# Mutations in an antibody Fv modelled against a MerR family regulator

The starting design is an antibody Fv that sits against a largely helical surface of its target, a MerR family transcriptional regulator from Capnocytophaga. Every structure and every effect on binding reported here is computed, not measured.

Target sequence: MEERISKEEIIRLYNIEVSFFNDLVSSGLIQTEVINNTTYLHYDQLSAFERFTNWHYDLEVNMAGLEIIHHLLEQIEALKR

Starting design: VH: QVQLQESGPGLVKPSETLSLTCTVSGFSINGELWHWVRQAPGKGLEWLGVILDDIVAYYNTPFTSRLTISVDTSKNQFSLKLSSVTAADTAVYYCARTFSRALSHWGQGTLVTVSS VL: EIVLTQSPDFQSVTPKEKVTITCRASQSVDTSLHWYQQKPDQSPKLLIKHATTLESGIPSRFSGSGSGTDFTLTINSLEAEDAATYYCQQRYSSPFTFGQGTKLEIK

Folding the sequences together gives this model.
């Protein structure tokens, strides 16, 4: 199934810290799936992953900042409904 | 397929403002990092700056007083304005996109000549 | 600002030879170092990202190595179409500077 990418391939492709990937998952900023003991990121999560990665590494937003931004964006969406 | 295309006047008079636009097709400009890079004739690549969503921009040090990068999301475009140009600003100007933390997509480049 | 110095500036090379180009950073950039190829009258093209990762569609004769301050681009068996100018770029910290370039020509 070409609609997902493994955690190992994402880490290699983006050259990111494993801890950063794990933090994104544990804080709920990206969603993953475990199949046969392998963690996968679905392609519908790649855009969010790309943005969080760029913000963190190129714009120096730490994990706390990413979580605050995510929380505020959810609140904005709730208010628009 | 993501495609980037620079456009703007090829000739600009000294002391005036150089203005270029990069049109992005095949991909939404929102939430991504967009760069301008230039190359004077016979010279190397020079990074000019980067912008996110018309919110945050970083400029290379020599350009902080003259360069503005902006985004127009309704047109899926981002732009460069370089004020008070001289012959030293004659170059091919490229727009480029970050993907997987590298400049993976580049426009074709447009030559801008600064001359009377 | 991080200065990247490439060596050599210019090299005349014979097809099928192994070619090595170096990039030295003025301070550590960890592995945030990328290589681009630019053929005459063309836009730069990403070859190698993160010092060692080959970009999709790039021939396997290209490889990259290094971390910290010393980086190498290797072409294991040069082809005629590899005649180009090669640039390194760091993305460790803004401004995201390029090296001065290394021009390869065919003998």
């Amino acid at each position: 199934m070409e609609e997902r990418i493994s955690k190992e391939e994402i880490i290699r492709l983006y050259n990111i810290e494993v801890s950063f990937f794990n933090d994104l998952v544990s804080s709920g900023l990206i969603q993953t799936e475990v199949i046969n003991n392998t963690t996968y990121l679905h392609y519908d999560q790649l855009s969010a992953f790309e943005r969080f990665t760029n913000w963190h590494y190129d714009l120096e937003v730490n994990m706390a900042g990413l979580e605050i931004i995510h929380h505020l964006l959810e609140q904005i969406e709730a208010l628009k409904r | 397929q993501v495609q980037l295309q620079e456009s703007g006047p090829g000739l600009v008079k000294p002391s005036e403002t150089l203005s270029l636009t990069c049109t992005v097709s095949g991909f939404s400009i929102n939430g991504e990092l967009w760069h301008w890079v230039r190359q004077a004739p016979g010279k190397g690549l020079e990074w000019l700056g980067v912008i996110l969503d018309d919110i945050v921009a970083y400029y290379n040090t020599p350009f902080t007083s003259r360069l503005t990068i902006s985004v127009d999301t309704s047109k899926n475009q981002f732009s460069l304005k370089l004020s008070s140009v001289t012959a030293a600003d004659t170059a091919v100007y490229y727009c480029a996109r970050t993907f997987s933390r590298a400049l993976s997509h580049w426009g074709q480049g447009t030559l801008v000549t600064v001359s009377s | 600002e991080i200065v990247l110095t490439q060596s050599p500036d210019f090299q005349s090379v014979t097809p099928k030879e192994k070619v090595t180009i170096t990039c030295r950073a003025s301070q550590s950039v960890d592995t945030s170092l990328h290589w681009y190829q630019q053929k005459p009258d063309q836009s730069p093209k990403l070859l190698i990202k993160h010092a060692t990762t080959l970009e999709s569609g790039i021939p396997s004769r290209f490889s990259g190595s290094g971390s910290g301050t010393d980086f190498t681009l290797t072409i294991n068996s040069l082809e005629a179409e590899d005649a180009a100018t090669y640039y390194c770029q760091q993305r460790y910290s803004s401004p995201f500077t390029f090296g001065q370039g290394t021009k390869l020509e065919i003998k």

The prefixes H: and L: mark the binder's heavy and light chains, and unprefixed residues belong to the target. Numbering runs sequentially along each chain.

H:Leu33, H:Leu52 and H:Tyr58 gather around target Leu59, with H:Leu52 also meeting Trp55. CDR-H3 spans Tyr14, Asn15 and the helical stretch from Glu50 to Tyr57. The light chain contacts Leu13 through Asn15 and forms a salt bridge with Asp58, while H:Glu32 lies near the similarly charged Glu50. Each mutant is built on and compared with the baseline, the best design up to that point.

Mutant 1. L:arginine 91, the CDR-L3 partner of Asp58, is changed to lysine. This mutation should make binding tighter, and it enters the baseline. Lysine keeps the salt bridge, so its smaller charged group may simply fit better beside the carboxylate.

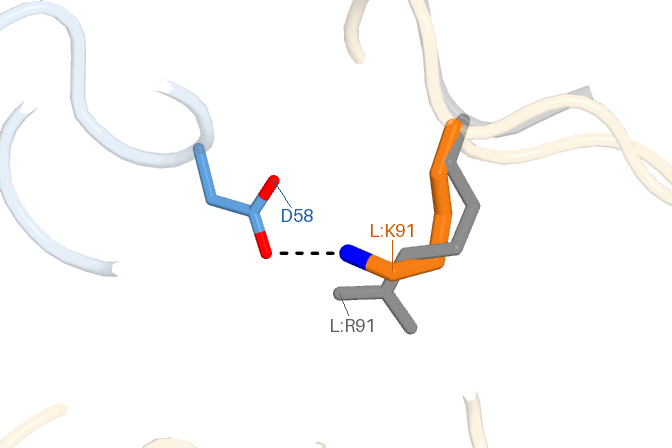
L:arginine 91 to lysine beside Asp58, with the old side chain in gray, the new one in orange and the target in blue. Dashes in these pictures mark polar contacts in a single prediction; the text follows the consensus of the predictions, so the two can differ.

Mutant 2. H:arginine 101 to glutamine replaces a CDR-H3 residue that hydrogen bonds to the backbone of Tyr14 and Asn15 and rests against Thr53 and Tyr57. In predicted binding, the mutant falls far below the baseline. No reliable pose emerges, but glutamine plausibly lacks the reach to span these contacts.

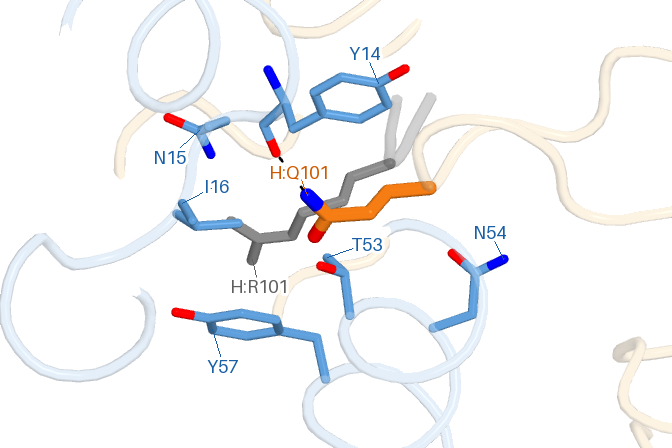
H:arginine 101 to glutamine, with Tyr14, Asn15, Thr53 and Tyr57.

Mutant 3. H:serine 100 to asparagine alters the adjacent residue, which touches Tyr14 and makes a backbone hydrogen bond to Glu50. The mutation is predicted to leave binding about unchanged, and the baseline stands. Asparagine reproduces the contacts of serine and adds none.

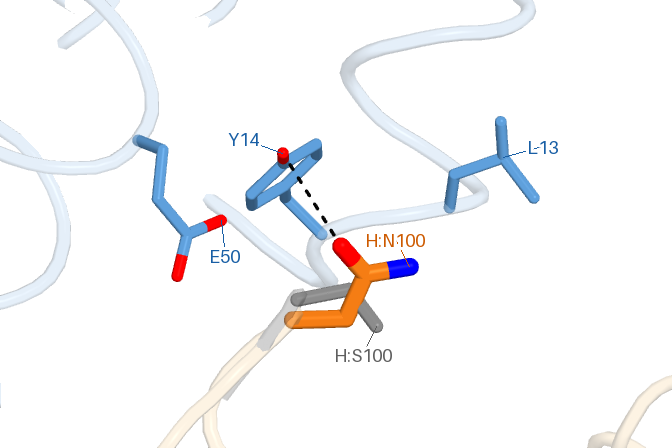
H:serine 100 to asparagine, with Leu13, Tyr14 and Glu50.

Mutant 4. H:leucine 52, which lies against Trp55 and Leu59 from CDR-H2, is changed to methionine. The mutant is probably as good a binder as the baseline, and leucine stays. Methionine covers the same residues, suggesting that either nonpolar side chain suits this patch. An added contact between H:Val56 and Leu59 brings no evident benefit.

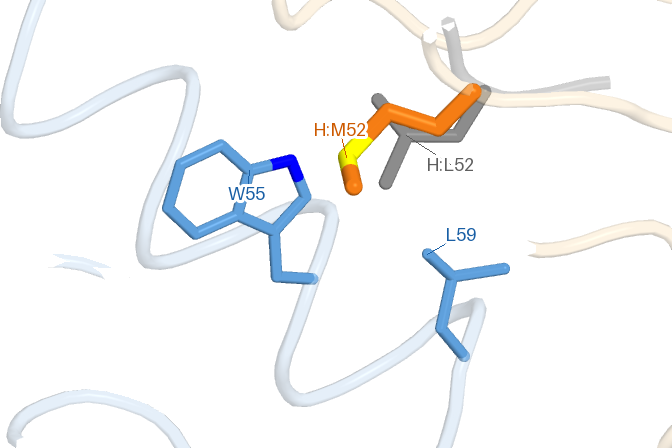
H:leucine 52 to methionine, with Trp55 and Leu59.

Mutant 5. H:threonine 98 to tryptophan enlarges a CDR-H3 residue that only grazes Glu50, Asn54 and Asp58. Computed affinity drops sharply relative to the baseline, and the mutation is set aside. The complex cannot be modelled with confidence, though one possibility is that the indole ring has no room against the helix.

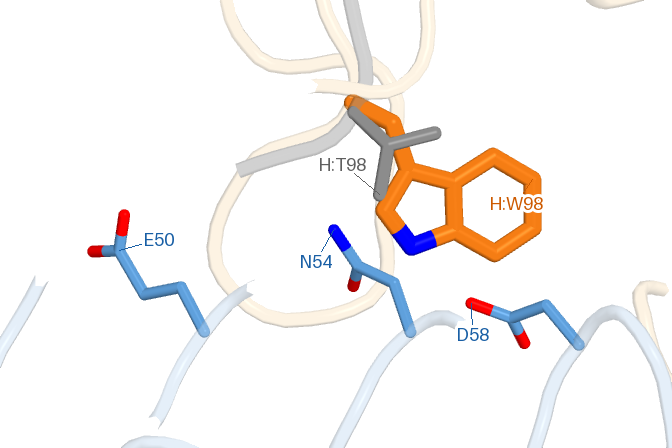
H:threonine 98 to tryptophan, with Glu50, Asn54 and Asp58.

Mutant 6. H:arginine 101, which links the backbone of Tyr14 and Asn15 with Thr53 and Tyr57, is changed to asparagine. This should make binding much weaker, so arginine remains. The binder's placement is uncertain. Asparagine can donate hydrogen bonds, but it is uncharged and probably too short to bridge the site.

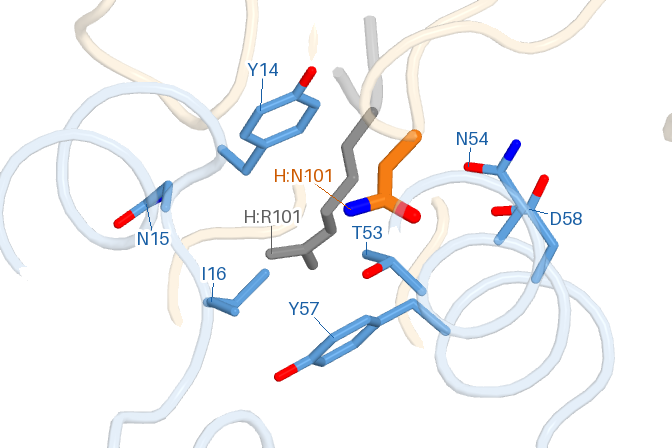
H:arginine 101 to asparagine, with Tyr14, Asn15, Tyr57 and Asp58.

Mutant 7. H:arginine 101 to glycine removes the side chain that meets Tyr14, Asn15, Thr53 and Tyr57. Modelled binding underperforms the baseline by a wide margin, and the mutant is dropped. There is no dependable structure to inspect, but glycine offers no side-chain contacts and may also loosen the loop.

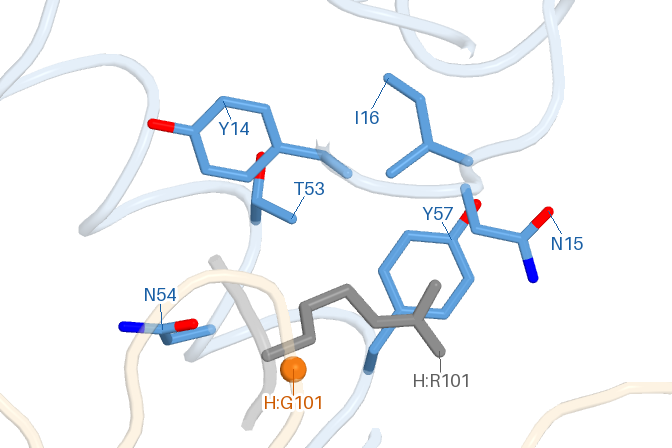
H:arginine 101 to glycine, with Tyr14, Asn15, Thr53 and Tyr57.

Mutant 8. H:tyrosine 58 to lysine changes a CDR-H2 residue that, in the baseline, leans on Leu59 and hydrogen bonds to its backbone. The mutation is predicted to give a better binder and is carried forward. Lysine lies along Leu59 and Glu60 and forms a salt bridge with the latter, a likely source of the gain. Elsewhere, H:Leu52 reaches Ile69, H:Val56 meets Leu59, H:Thr98 settles against Asn54, and H:Glu32 is no longer close to Glu50.

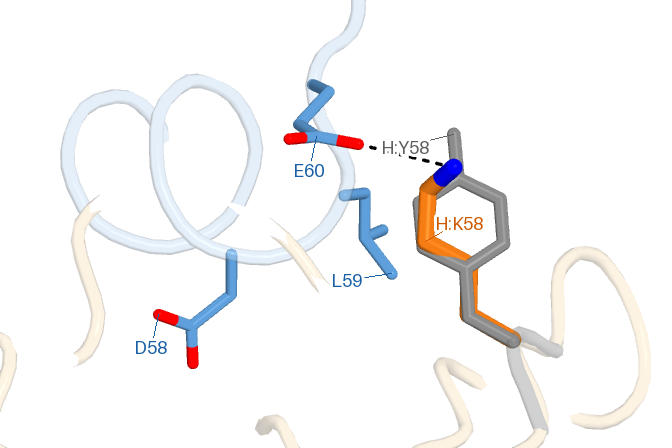
H:tyrosine 58 to lysine, with Asp58, Leu59 and Glu60, and the old binder superimposed on the new pose.

Mutant 9. H:serine 100 to asparagine is now made alongside H:Lys58, in a baseline where serine still contacts Tyr14 and Glu50. The mutant is probably the stronger binder and becomes the baseline. Asparagine retains those contacts and adds a hydrogen bond to the backbone of Leu13. That bond is absent in mutant 3, which suggests that the pose adopted with H:Lys58 brings Leu13 within reach.

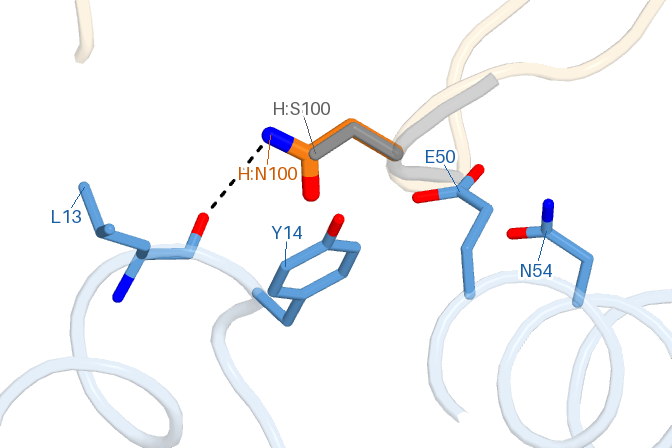
H:serine 100 to asparagine, with Leu13, Tyr14, Glu50 and Asn54.

Mutant 10. H:threonine 98, which now sits against Asn54 and Asp58 and hydrogen bonds to the latter, is changed to tyrosine. Predicted affinity is greatly decreased, and threonine stays. Tyrosine touches the same residues without the hydrogen bond. H:Lys58 loses Leu59, H:Asn100 its bond to Glu50, and H:Arg101 its bond to Tyr14. New contacts from H:Asn30 to Glu77 and from H:Ile55 to Leu72 and Ile76 do not compensate. The large ring appears to displace the binder, consistent with the tryptophan result.

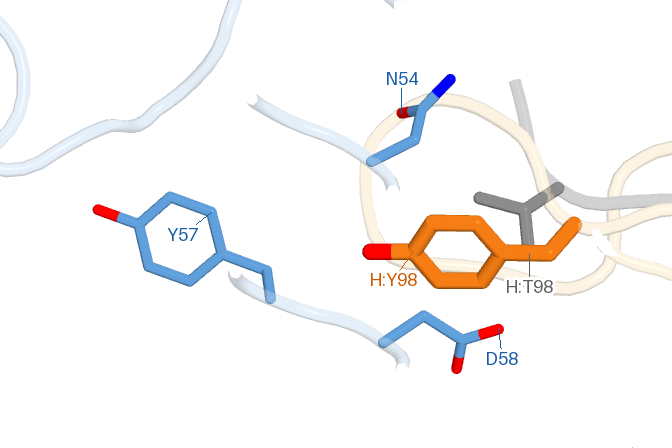
H:threonine 98 to tyrosine, with Asn54, Tyr57 and Asp58.

Mutant 11. H:leucine 33 to valine shortens a CDR-H1 residue in contact with Asn54, Trp55, Asp58 and Leu59. Adding this mutation should tighten binding, and it is retained. Valine gives up Trp55 but keeps the others, while H:Val50 gains contact with Leu59 and H:Arg101 with Tyr14. H:Asp53 eases off Leu73, and H:Arg101 loses a backbone hydrogen bond to Asn54. The smaller side chain may let its neighbours seat more closely.

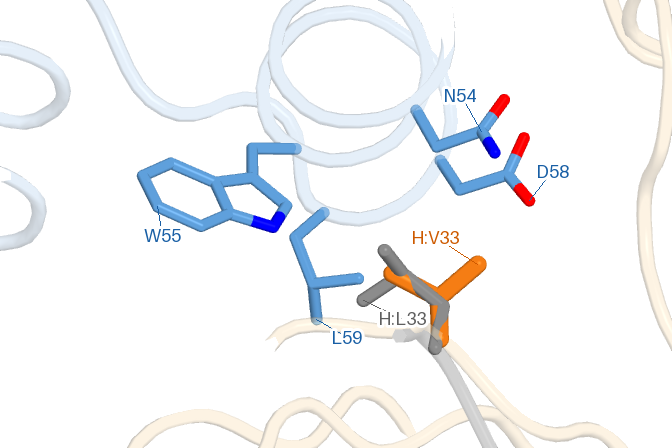
H:leucine 33 to valine, with Asn54, Trp55, Asp58 and Leu59.

Mutant 12. L:phenylalanine 96, a CDR-L3 residue resting on Asp58, is changed to threonine. Predicted binding parallels the baseline, which is kept. Threonine has no consistent target contact and H:Val33 loses Leu59, but a new hydrogen bond from L:Ser32 to Asn15 may offset these losses.

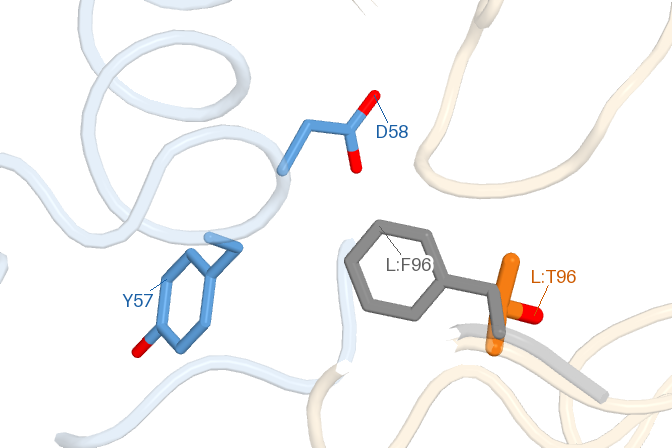
L:phenylalanine 96 to threonine, with Tyr57 and Asp58.

Mutant 13. L:serine 93 to asparagine alters a CDR-L3 residue that just brushes Glu60. The mutation is predicted to leave binding much the same and is not adopted. Asparagine finds no lasting partner, as might be expected at a peripheral position. H:Thr98 loses its packing against Asp58 at no apparent cost.

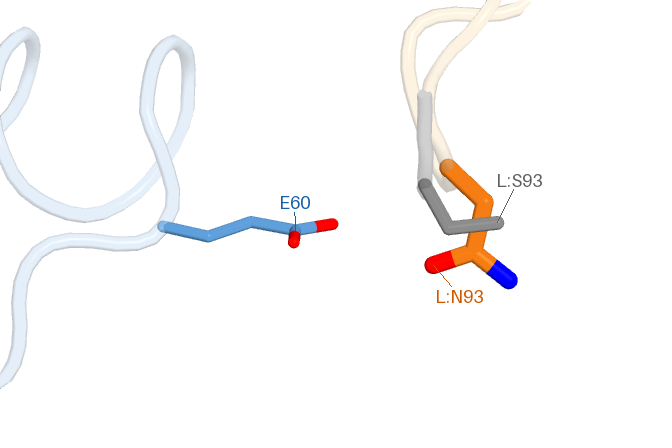
L:serine 93 to asparagine, with Glu60.

Mutant 14. H:aspartate 53, a CDR-H2 residue in marginal contact with Leu73, is changed to serine. The mutant is probably an equally good binder, and the baseline holds. Serine does not engage the target steadily, and the charge here seems to matter little.

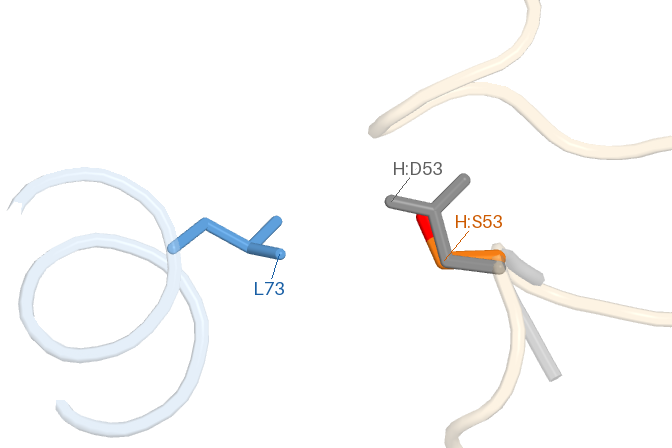
H:aspartate 53 to serine, with Leu73.

Mutant 15. H:arginine 101 to isoleucine replaces the side chain that bonds to the backbone of Tyr14 and Asn15 and now lies against Tyr14, Thr53 and Tyr57. Computed affinity decreases relative to the baseline, so arginine is kept. Isoleucine still meets Tyr14 and Tyr57 but loses Thr53 and the hydrogen bonds, while H:Gly31 gains a backbone bond to Arg51. Nonpolar packing seems to replace only part of what arginine supplies.

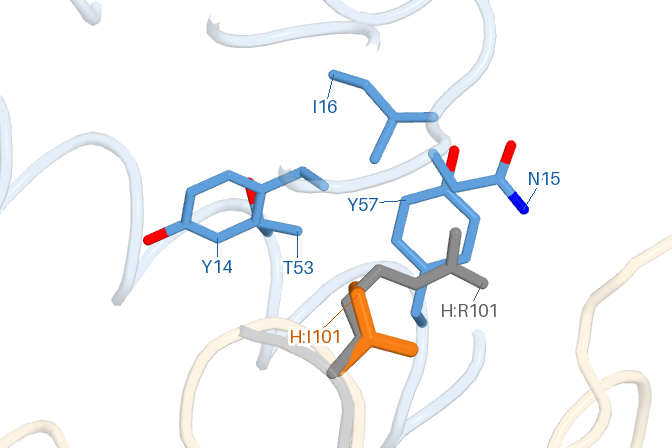
H:arginine 101 to isoleucine, with Tyr14, Asn15, Thr53 and Tyr57.

Mutant 16. L:serine 32, which lightly touches Asn15 from CDR-L1, is changed to glycine. This should make little difference to binding, and serine stays. Glycine touches Asn15 just as lightly, implying that the hydroxyl contributes little in this baseline.

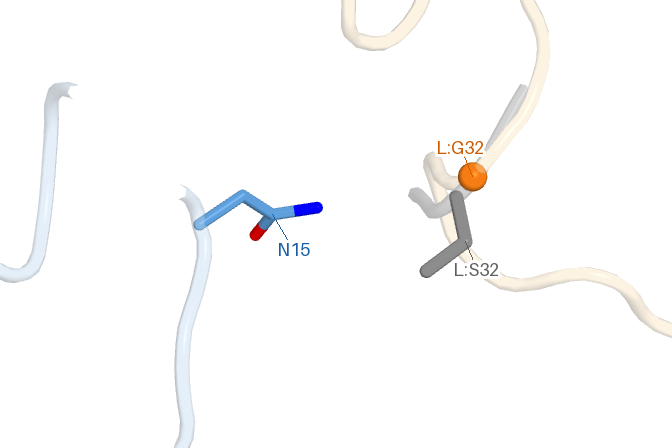
L:serine 32 to glycine, with Asn15.

Mutant 17. H:asparagine 30 to serine alters a CDR-H1 residue that skims Glu77. Modelled binding is on a par with the baseline, and the mutation is not kept. Serine skims Arg51 instead, and neither contact appears substantial enough to matter.

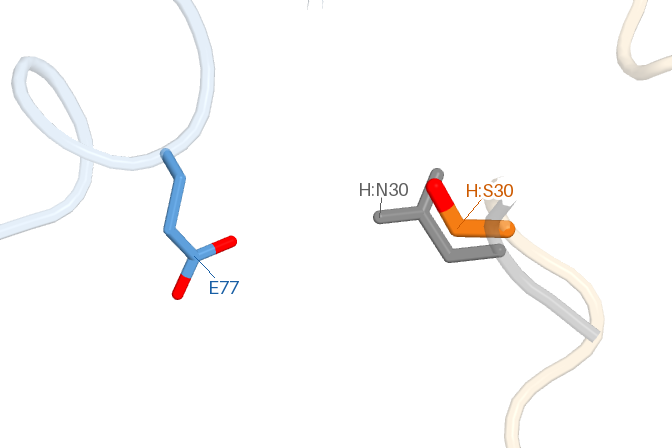
H:asparagine 30 to serine, with Glu77.

The best design of the series is mutant 11, which combines L:arginine 91 to lysine, H:tyrosine 58 to lysine, H:serine 100 to asparagine and H:leucine 33 to valine. It is predicted to bind far better than the starting design, and its interface is modelled with confidence.

Final design: VH: QVQLQESGPGLVKPSETLSLTCTVSGFSINGEVWHWVRQAPGKGLEWLGVILDDIVAKYNTPFTSRLTISVDTSKNQFSLKLSSVTAADTAVYYCARTFNRALSHWGQGTLVTVSS VL: EIVLTQSPDFQSVTPKEKVTITCRASQSVDTSLHWYQQKPDQSPKLLIKHATTLESGIPSRFSGSGSGTDFTLTINSLEAEDAATYYCQQKYSSPFTFGQGTKLEIK

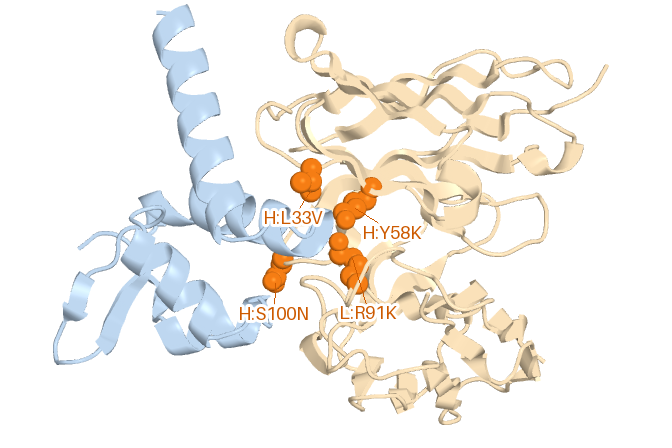
The final complex, with the target in pale blue, the binder in pale orange and the side chains that differ from the start as orange spheres.

Against this target, the predictions favor a binder that hydrogen bonds to the backbone from Leu13 to Asn15. Arginine at H:101 does so while lying against Thr53 and Tyr57, and asparagine at H:100 adds to this once H:Lys58 is present. The acidic Asp58 and Glu60 are best served by lysines at L:91 and H:58, supported by hydrogen bonds from H:His35, H:Thr98 and L:Ser94. Around Leu59 and Trp55, the models favor nonpolar side chains of modest size, with valine at H:33 and leucine or methionine at H:52.

The substitutions tried at H:30, H:53, L:32, L:93 and L:96 have little computed effect. The predictions argue against large aromatic rings at H:98, where the small, polar threonine fits, and against shorter, uncharged replacements for H:Arg101.